# Editing a minibinder against a DUF1922 protein

The target was a DUF1922 domain-containing protein from Methanomicrobiales: MNSCTYYTYIVYLIIRCPGCLSFTYVDKYQKWKLCPVCSETINPGKVQVYLDVETPSEAEIITRQLQKYLKEKRKKDLDEEEIQQIREEYAGWVRSHPPV

The starting design, and first lead, was an 83-residue helical minibinder: MSVVEELAEIIMEYMGMEEEEAVKVAKVLVKKGITKEAVKIAKELFKEYEERGEMDDENLGEVYKEVIKEALEEGKKLGEEDS

Backbone model:
């Protein structure tokens, strides 16, 4: 008999608030997010998704790093190349399994 | 109980946000003019949506958006004395 276990994967989407431009994150399956900086309602389906991450701890770290990066480089947003590079770097980081 | 604490509890209860984020959102809403009376209105509205069976996962964001909109409009009515 096949054991069919149905798991909902918890994935967090890195997004930007369109009202205040702060990076934040939201559960992938939610249809809304409240920005903790400006309290505006964000529709995750209508904003750029920068990255999918596996944990809220990673999401918090990455949102802070992205915000810091833009500030330090005096950039207004990430371009498409930067977004794809971040996705590749995260994927590589997640798959980094040092040998025992 | 403070206005921030009451509002944060409502956000946690109906939206499932963790306390830390709920408190941050509540603080911003209070700065934008959410009053103790508006918090009571927000709670009543959430209860009405829940009683009508309109608090499913896909509707939560829209319900919350409408509730906050109504709560802010009540605070705005108080500010009309300046115009």
């Amino acid at each position: 008999m096949n054991s069919c276990t149905y798991y909902t994967y918890i994935v967090y989407l890195i997004i930007r608030c369109p009202g205040c431009l702060s990076f934040t994150y939201v559960d992938k399956y939610q249809k809304w997010k409240l920005c903790p900086v400006c309290s505006e309602t964000i529709n995750p389906g209508k904003v750029q998704v920068y990255l999918d991450v596996e944990t809220p701890s990673e999401a918090e770290i990455i949102t802070r790093q992205l915000q810091k990066y833009l500030k330090e480089k005096r950039k207004k947003d990430l371009d498409e190349e930067e977004i794809q590079q971040i996705r590749e770097e995260y994927a590589g980081w997640v798959r980094s399994h040092p040998p025992v | 109980m403070s206005v921030v604490e009451e509002l944060a509890e409502i956000i946690m209860e109906y939206m499932g946000m963790e306390e830390e984020e709920a408190v941050k959102v509540a603080k911003v809403l209070v700065k934008k003019g959410i009053t103790k009376e508006a918090v009571k209105i927000a709670k009543e509205l959430f209860k009405e949506y829940e009683e009508r069976g309109e608090m499913d996962d896909e509707n939560l964001g829209e319900v919350y958006k409408e509730v906050i909109k109504e709560a802010l409009e009540e605070g705005k009515k108080l500010g009309e004395e300046d115009s």

The site centred on the target's strands and loops from Trp32 to Thr41. Binder residues Met17, Val25 and Tyr64 gathered around target Leu34, while binder Met15 and Leu60 lay against target Trp32. On the binder's second helix, Glu21 and Lys32 formed salt bridges with target Lys33 and Glu40, respectively. All structures and outcomes here were computed, and none was confirmed by experiment.

## 1. M15E, L60K and Y64F

Together, M15E, L60K and Y64F left predicted binding about level and were not kept. In the binder's first helix, Glu15 still touched target Trp32 and added hydrogen bonds to target Gln30 and the Leu34 backbone. In its fourth helix, Lys60 and Phe64 preserved their predecessors' packing. The cost of partly burying charges may have offset the new bonds.

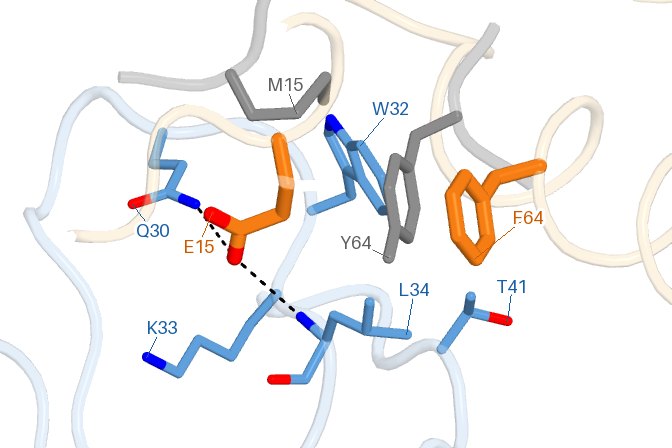
M15E and Y64F are shown near target Gln30, Trp32 and Leu34, with old side chains gray, new ones orange and target residues blue. These views use one predicted model apiece and draw its polar contacts as dashes; the text follows the consensus of the predictions, so the two can differ.

## 2. V25F and K65E

The calculation strongly disfavored V25F with K65E. Binder Val25 had rested on target Leu34, and binder Lys65 on target Thr41, but the variant could not be placed reliably. A phenyl ring may be too large for the valine's space, although the charge reversal could also have contributed.

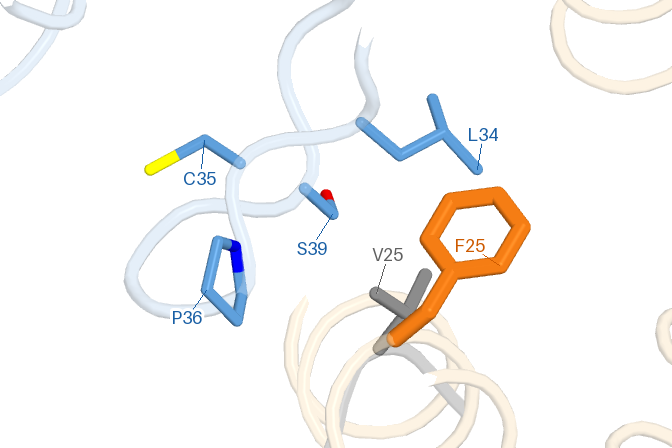
V25F is overlaid on the earlier design's pose, beside target Leu34, Pro36 and Ser39.

## 3. V25T and K32R

With V25T and K32R, predicted binding was much weaker. Binder Lys32 had hydrogen-bonded to target Ser39 and the Cys38 backbone, besides making its salt bridge. No dependable complex emerged, so the cause was uncertain: threonine brings a hydroxyl to a hydrophobic contact, while arginine keeps lysine's charge but changes its bonding geometry.

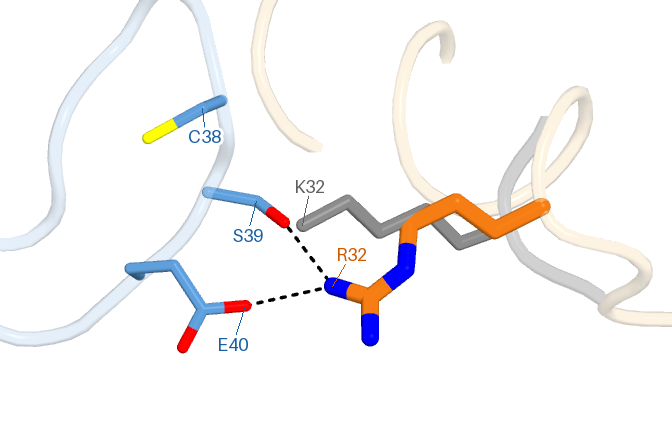
K32R appears with target Cys38, Ser39 and Glu40.

## 4. M15W and V25F

The variant carrying M15W and V25F underperformed badly in silico. Large rings replaced side chains that had met target Trp32 and Leu34, and the binding arrangement became uncertain. This second setback involving V25F suggested crowding at binder position 25, without isolating it.

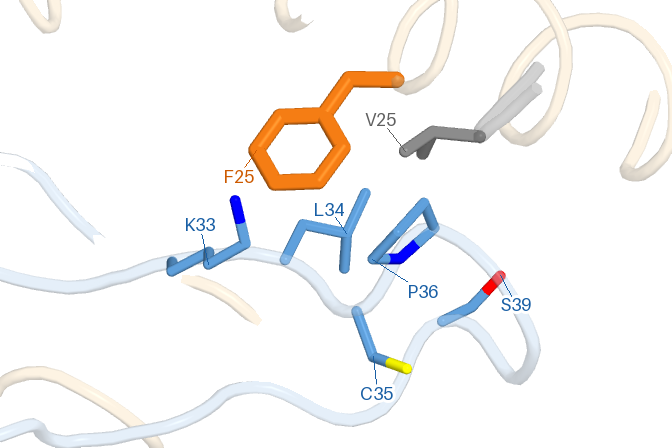
V25F is drawn with target Leu34, Pro36 and Ser39.

## 5. E21D and K32A

Combining E21D and K32A weakened the modelled interaction. Both edits shortened binder residues that had formed salt bridges. Alanine cannot pair with target Glu40, and aspartate may struggle to reach target Lys33, though there was no trustworthy structure to check.

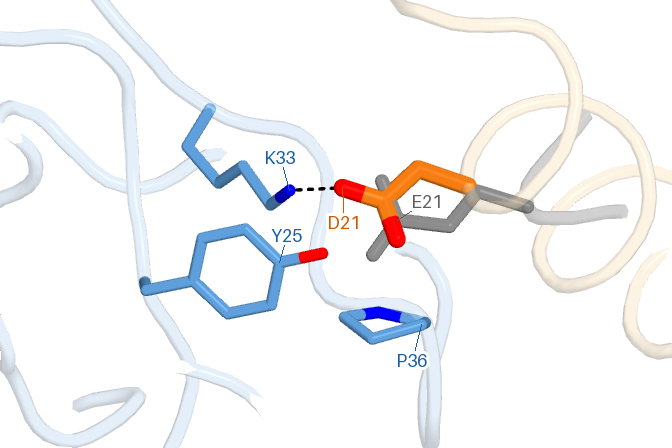
E21D is shown with target Tyr25, Lys33 and Pro36.

## 6. M15Y, K24L and L29G

M15Y, K24L and L29G made little difference to the calculation, so the starting design remained the current lead. Binder Tyr15 leaned on target Leu34 instead of Trp32, binder Leu24 still met target Pro36, and binder Gly29 gave up the contact with target Ser39. New packing between binder Ile11 and target Leu34 may have balanced the losses.

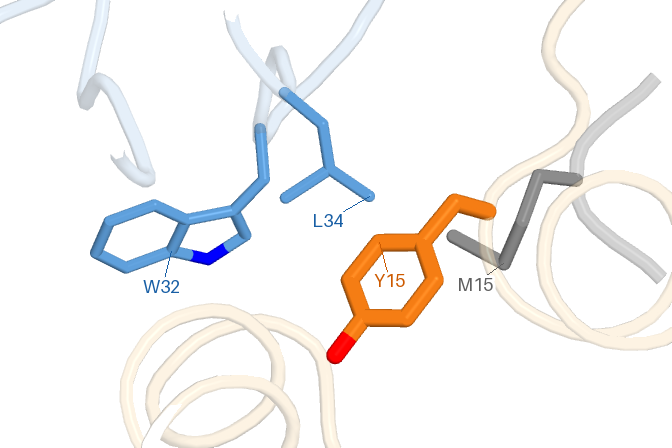
M15Y appears beside target Trp32 and Leu34.

## 7. D57I, L60K and G61N

Predicted binding fell with D57I, L60K and G61N. Binder Asp57 and Gly61, around the start of the fourth helix, had only grazed target Trp32 and nearby residues, and the variant had no convincing placement. Since L60K had been tolerated in variant 1, the lost aspartate or the added bulk at position 61 seemed likelier causes.

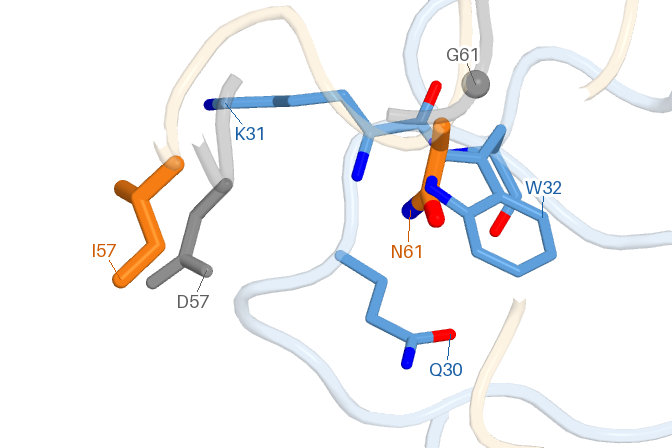
G61N and D57I are superimposed on the earlier design's pose, near target Gln30, Lys31 and Trp32.

## 8. V28M, L29M and G61I

V28M, L29M and G61I were heavily disfavored by the calculation. Binder Val28 had fitted against target Cys38 and Ser39, with binder Leu29 also touching the serine. Longer methionines, or isoleucine in place of glycine, might have held the helices off the target, but the predicted complex was too uncertain to tell.

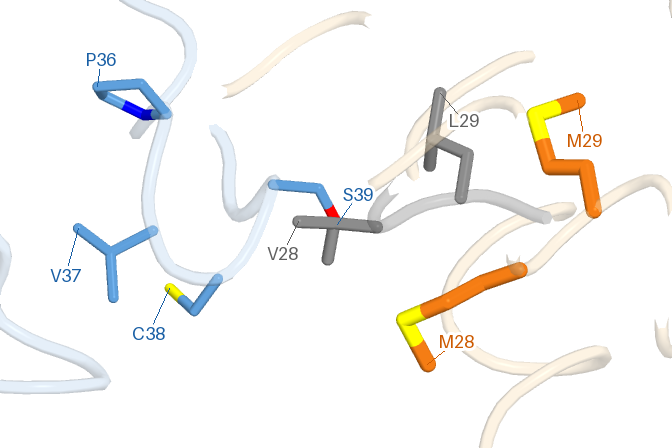
V28M and L29M are laid onto the earlier design's pose, alongside target Val37, Cys38 and Ser39.

## 9. E58A and G61A

After E58A and G61A, the modelled interaction was far weaker. Binder Glu58 had merely brushed target Lys31, and binder Gly61 was similarly marginal, so the old contacts did not explain the drop. No reliable new arrangement was found. Possibly even a methyl group at position 61 hindered close approach.

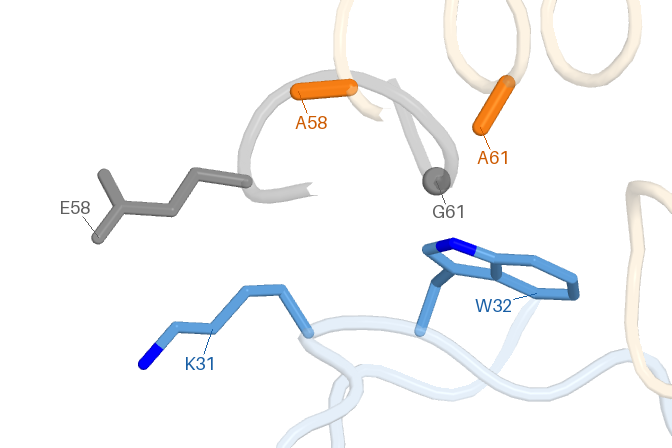
G61A and E58A are mapped onto the earlier design's pose, near target Lys31 and Trp32.

## 10. M17E and E81D

M17E with E81D made predicted binding much stronger, and this variant became the current lead. In the loop after the binder's first helix, Met17 had simply packed against target Leu34. Glu17 retained that contact and hydrogen-bonded to target Gln30 and the Leu34 backbone. A carboxylate readily accepts bonds from amide NH groups, which may have anchored the loop. Binder position 81 made no lasting target contact, so M17E was the likelier contributor.

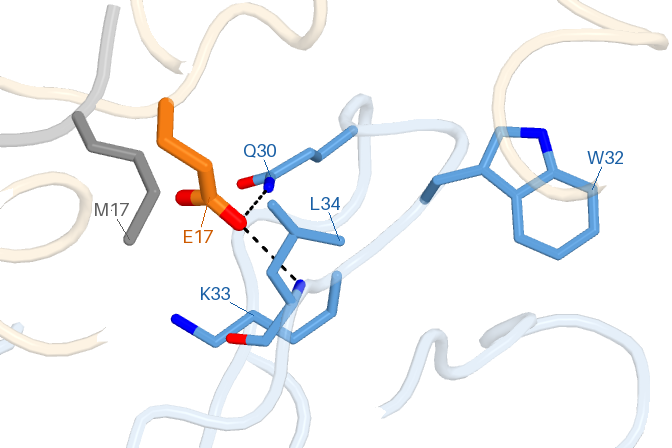
M17E is shown among target Gln30, Trp32, Lys33 and Leu34.

## 11. M15F and E58D

Adding M15F and E58D produced no clear change in silico, and neither was carried forward. Binder Phe15 touched target Trp32 as well as Leu34, whereas the current lead's methionine reached only Leu34. Binder Asp58 gained a salt bridge to target Lys31. Meanwhile binder Glu17 lost its packing against Leu34, perhaps cancelling some of the benefit.

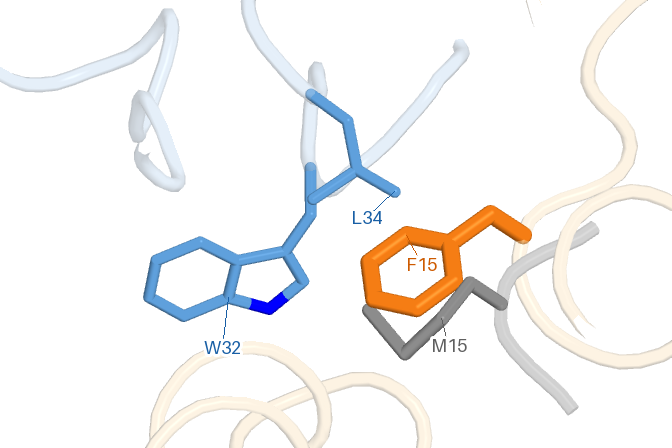
M15F is drawn beside target Trp32 and Leu34.

## 12. E21I and G61V

The E21I and G61V variant greatly underperformed the current lead in silico. Binder Ile21 traded the salt bridge with target Lys33 for contact with target Pro36. Binder Val61 pressed against target Trp32 and Thr41, while binder Asp57 lost a backbone hydrogen bond with that tryptophan. The extra nonpolar contact apparently could not replace these polar links.

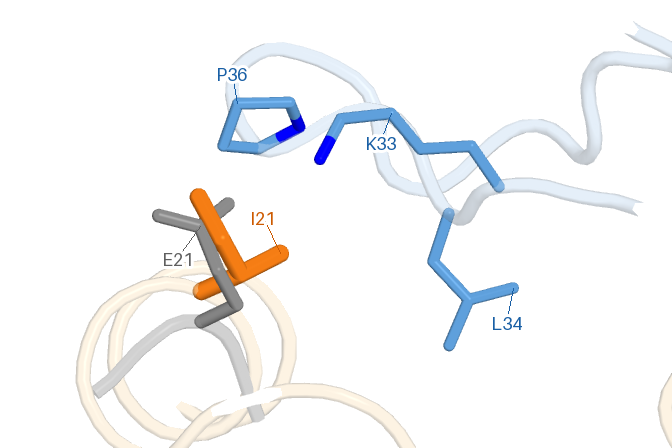
E21I appears with target Lys33, Leu34 and Pro36.

## 13. E20S, E70K and E80D

E20S, E70K and E80D were favored by the calculation and entered the current lead. None of these positions consistently touched the target before or after, yet binder Glu17 and Lys24 gained salt bridges with target Lys33 and Glu60, respectively. The effect was presumably indirect, perhaps arising from the binder's reduced negative charge or a small shift of its second helix.

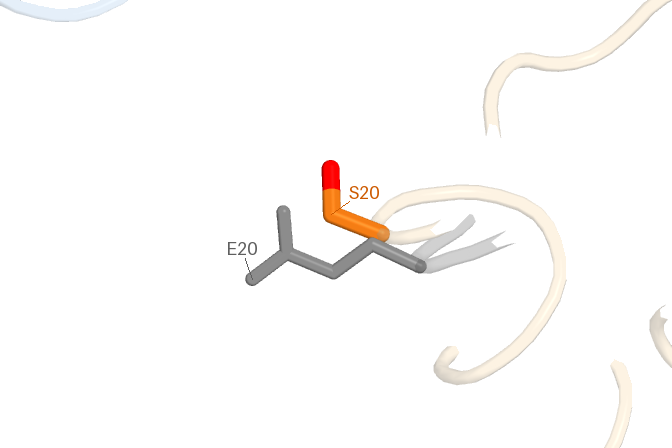
E20S is shown with no target residue near enough to draw.

## 14. M15F and E18L

With M15F and E18L, the modelled interaction grew stronger, and both edits were kept. Binder Phe15 added packing against target Trp32 to that with Leu34, plus a backbone hydrogen bond with target Gln30. In the binder's loop, Leu18 reached target Pro56, a nonpolar surface the glutamate had left unused. Because M15F had brought no gain in variant 11, the benefit may have depended on Leu18 or on the intervening edits.

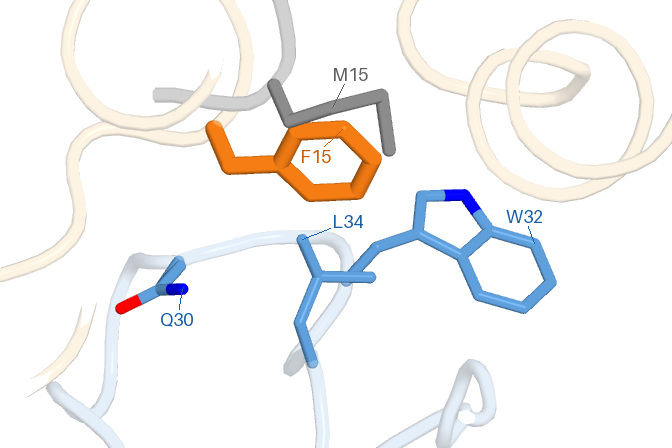
M15F is pictured with target Gln30, Trp32 and Leu34.

## 15. T35S and K77A

Predicted binding held steady with T35S and K77A, which were not retained. Neither binder position, one in a loop and one in the fourth helix, engaged the target with its old or new side chain, consistent with the neutral result.

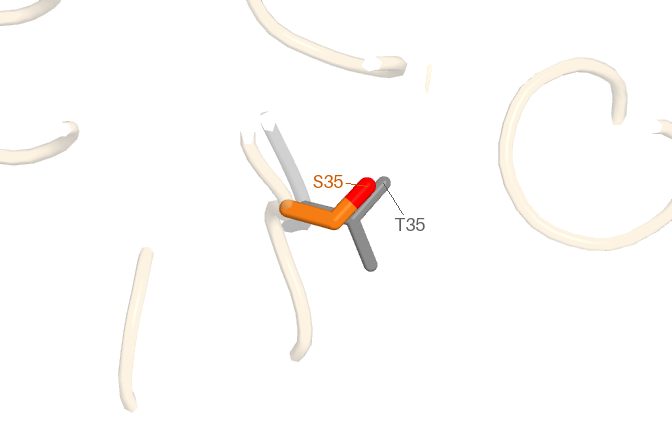
T35S is pictured without target residues, as none lies close enough.

## 16. F15M, E17M and D81E

Restoring three starting residues through F15M, E17M and D81E sharply weakened the modelled interaction. Both methionines lay against target Trp32 and Leu34, but binder Glu17's hydrogen bonds and salt bridge were gone, and binder Leu18 left target Pro56. This supported the value of a polar anchor at position 17, although the phenylalanine was removed at the same time.

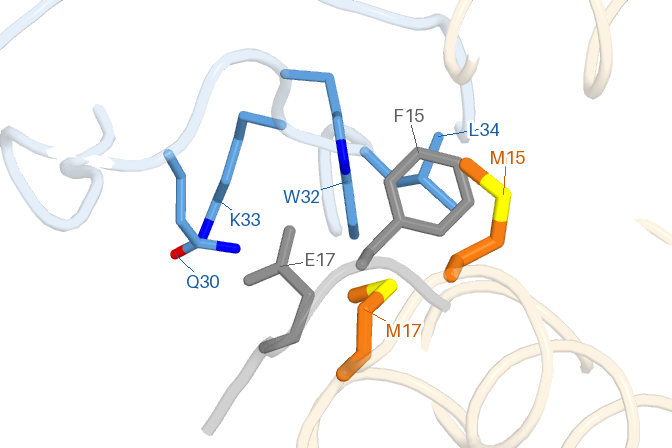
E17M and F15M appear with target Gln30, Trp32, Lys33 and Leu34.

## 17. E21F and Y64T

E21F paired with Y64T gave far weaker predicted binding. Binder Phe21 still touched target Tyr25 and Pro36 but could not form a salt bridge with target Lys33. Binder Thr64 kept only the contact with target Thr41, losing tyrosine's reach to target Leu34 and its hydrogen bond to the Ser39 backbone. Binder Glu17 also lost its bond to the Leu34 backbone. Either edit could have been responsible.

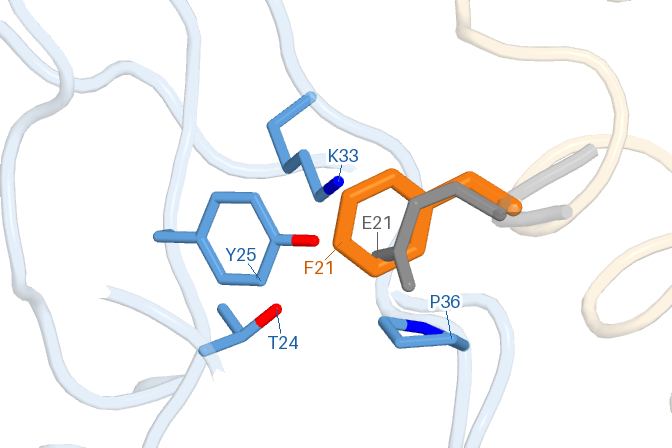
E21F is shown near target Tyr25, Lys33 and Pro36.

## 18. E17M and V28I

E17M and V28I together were strongly disfavored in silico. Binder Met17 touched only target Leu34, forfeiting glutamate's polar bonds. Binder Ile28 kept valine's contacts and added target Val37, but neighbouring binder residues Val25, Leu29 and Lys32 each lost a contact. Removing Glu17 was the likelier cause given variants 10 and 16, though the larger isoleucine may also have displaced the helix.

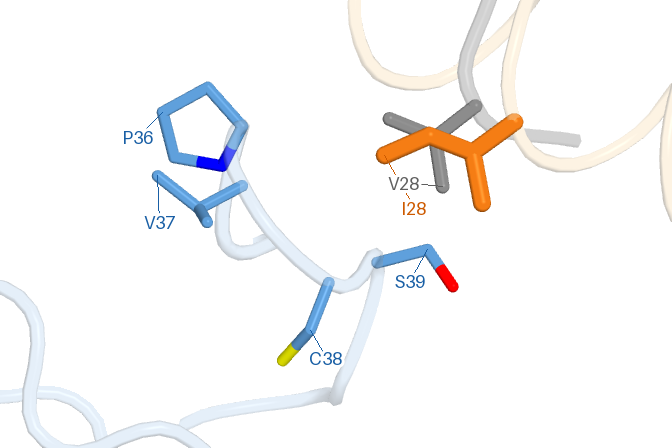
V28I is drawn with target Val37, Cys38 and Ser39.

## The resulting design and what the target wants

The best design was variant 14, which carried M15F, M17E, E18L, E20S, E70K, E80D and E81D and far outperformed the start in silico: MSVVEELAEIIMEYFGELESEAVKVAKVLVKKGITKEAVKIAKELFKEYEERGEMDDENLGEVYKEVIKKALEEGKKLGDDDS

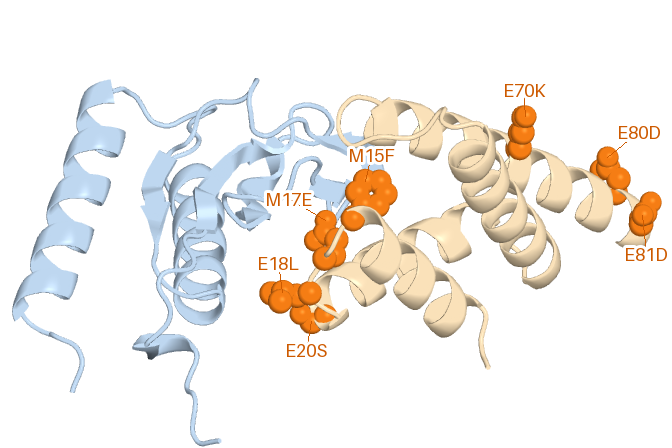
The whole final complex is shown with the target pale blue, the binder pale orange and side chains that differ from the start as orange spheres.

The predictions favored hydrophobic packing bordered by well-placed polar groups. In the confidently modelled final complex, binder Ile11, Phe15, Val25 and Tyr64 surrounded target Leu34, binder Phe15 and Leu60 covered target Trp32, and binder Leu18 extended the interface to target Pro56. Binder position 15 accepted several kinds of side chain.

The best-supported preference was for glutamate at binder position 17, where it engaged target Gln30, Lys33 and the Leu34 backbone. The calculations also favored keeping binder Glu21 opposite target Lys33, and the hydrogen-bonding binder residues Lys32 and Tyr64 beside target Ser39.

Because edits always came in groups, the warnings for single positions remain inferences. The predictions argued against exchanging binder Glu17 or Glu21 for hydrophobic residues, enlarging Val25 or Val28, making Val25 polar, or adding a side chain at Gly61.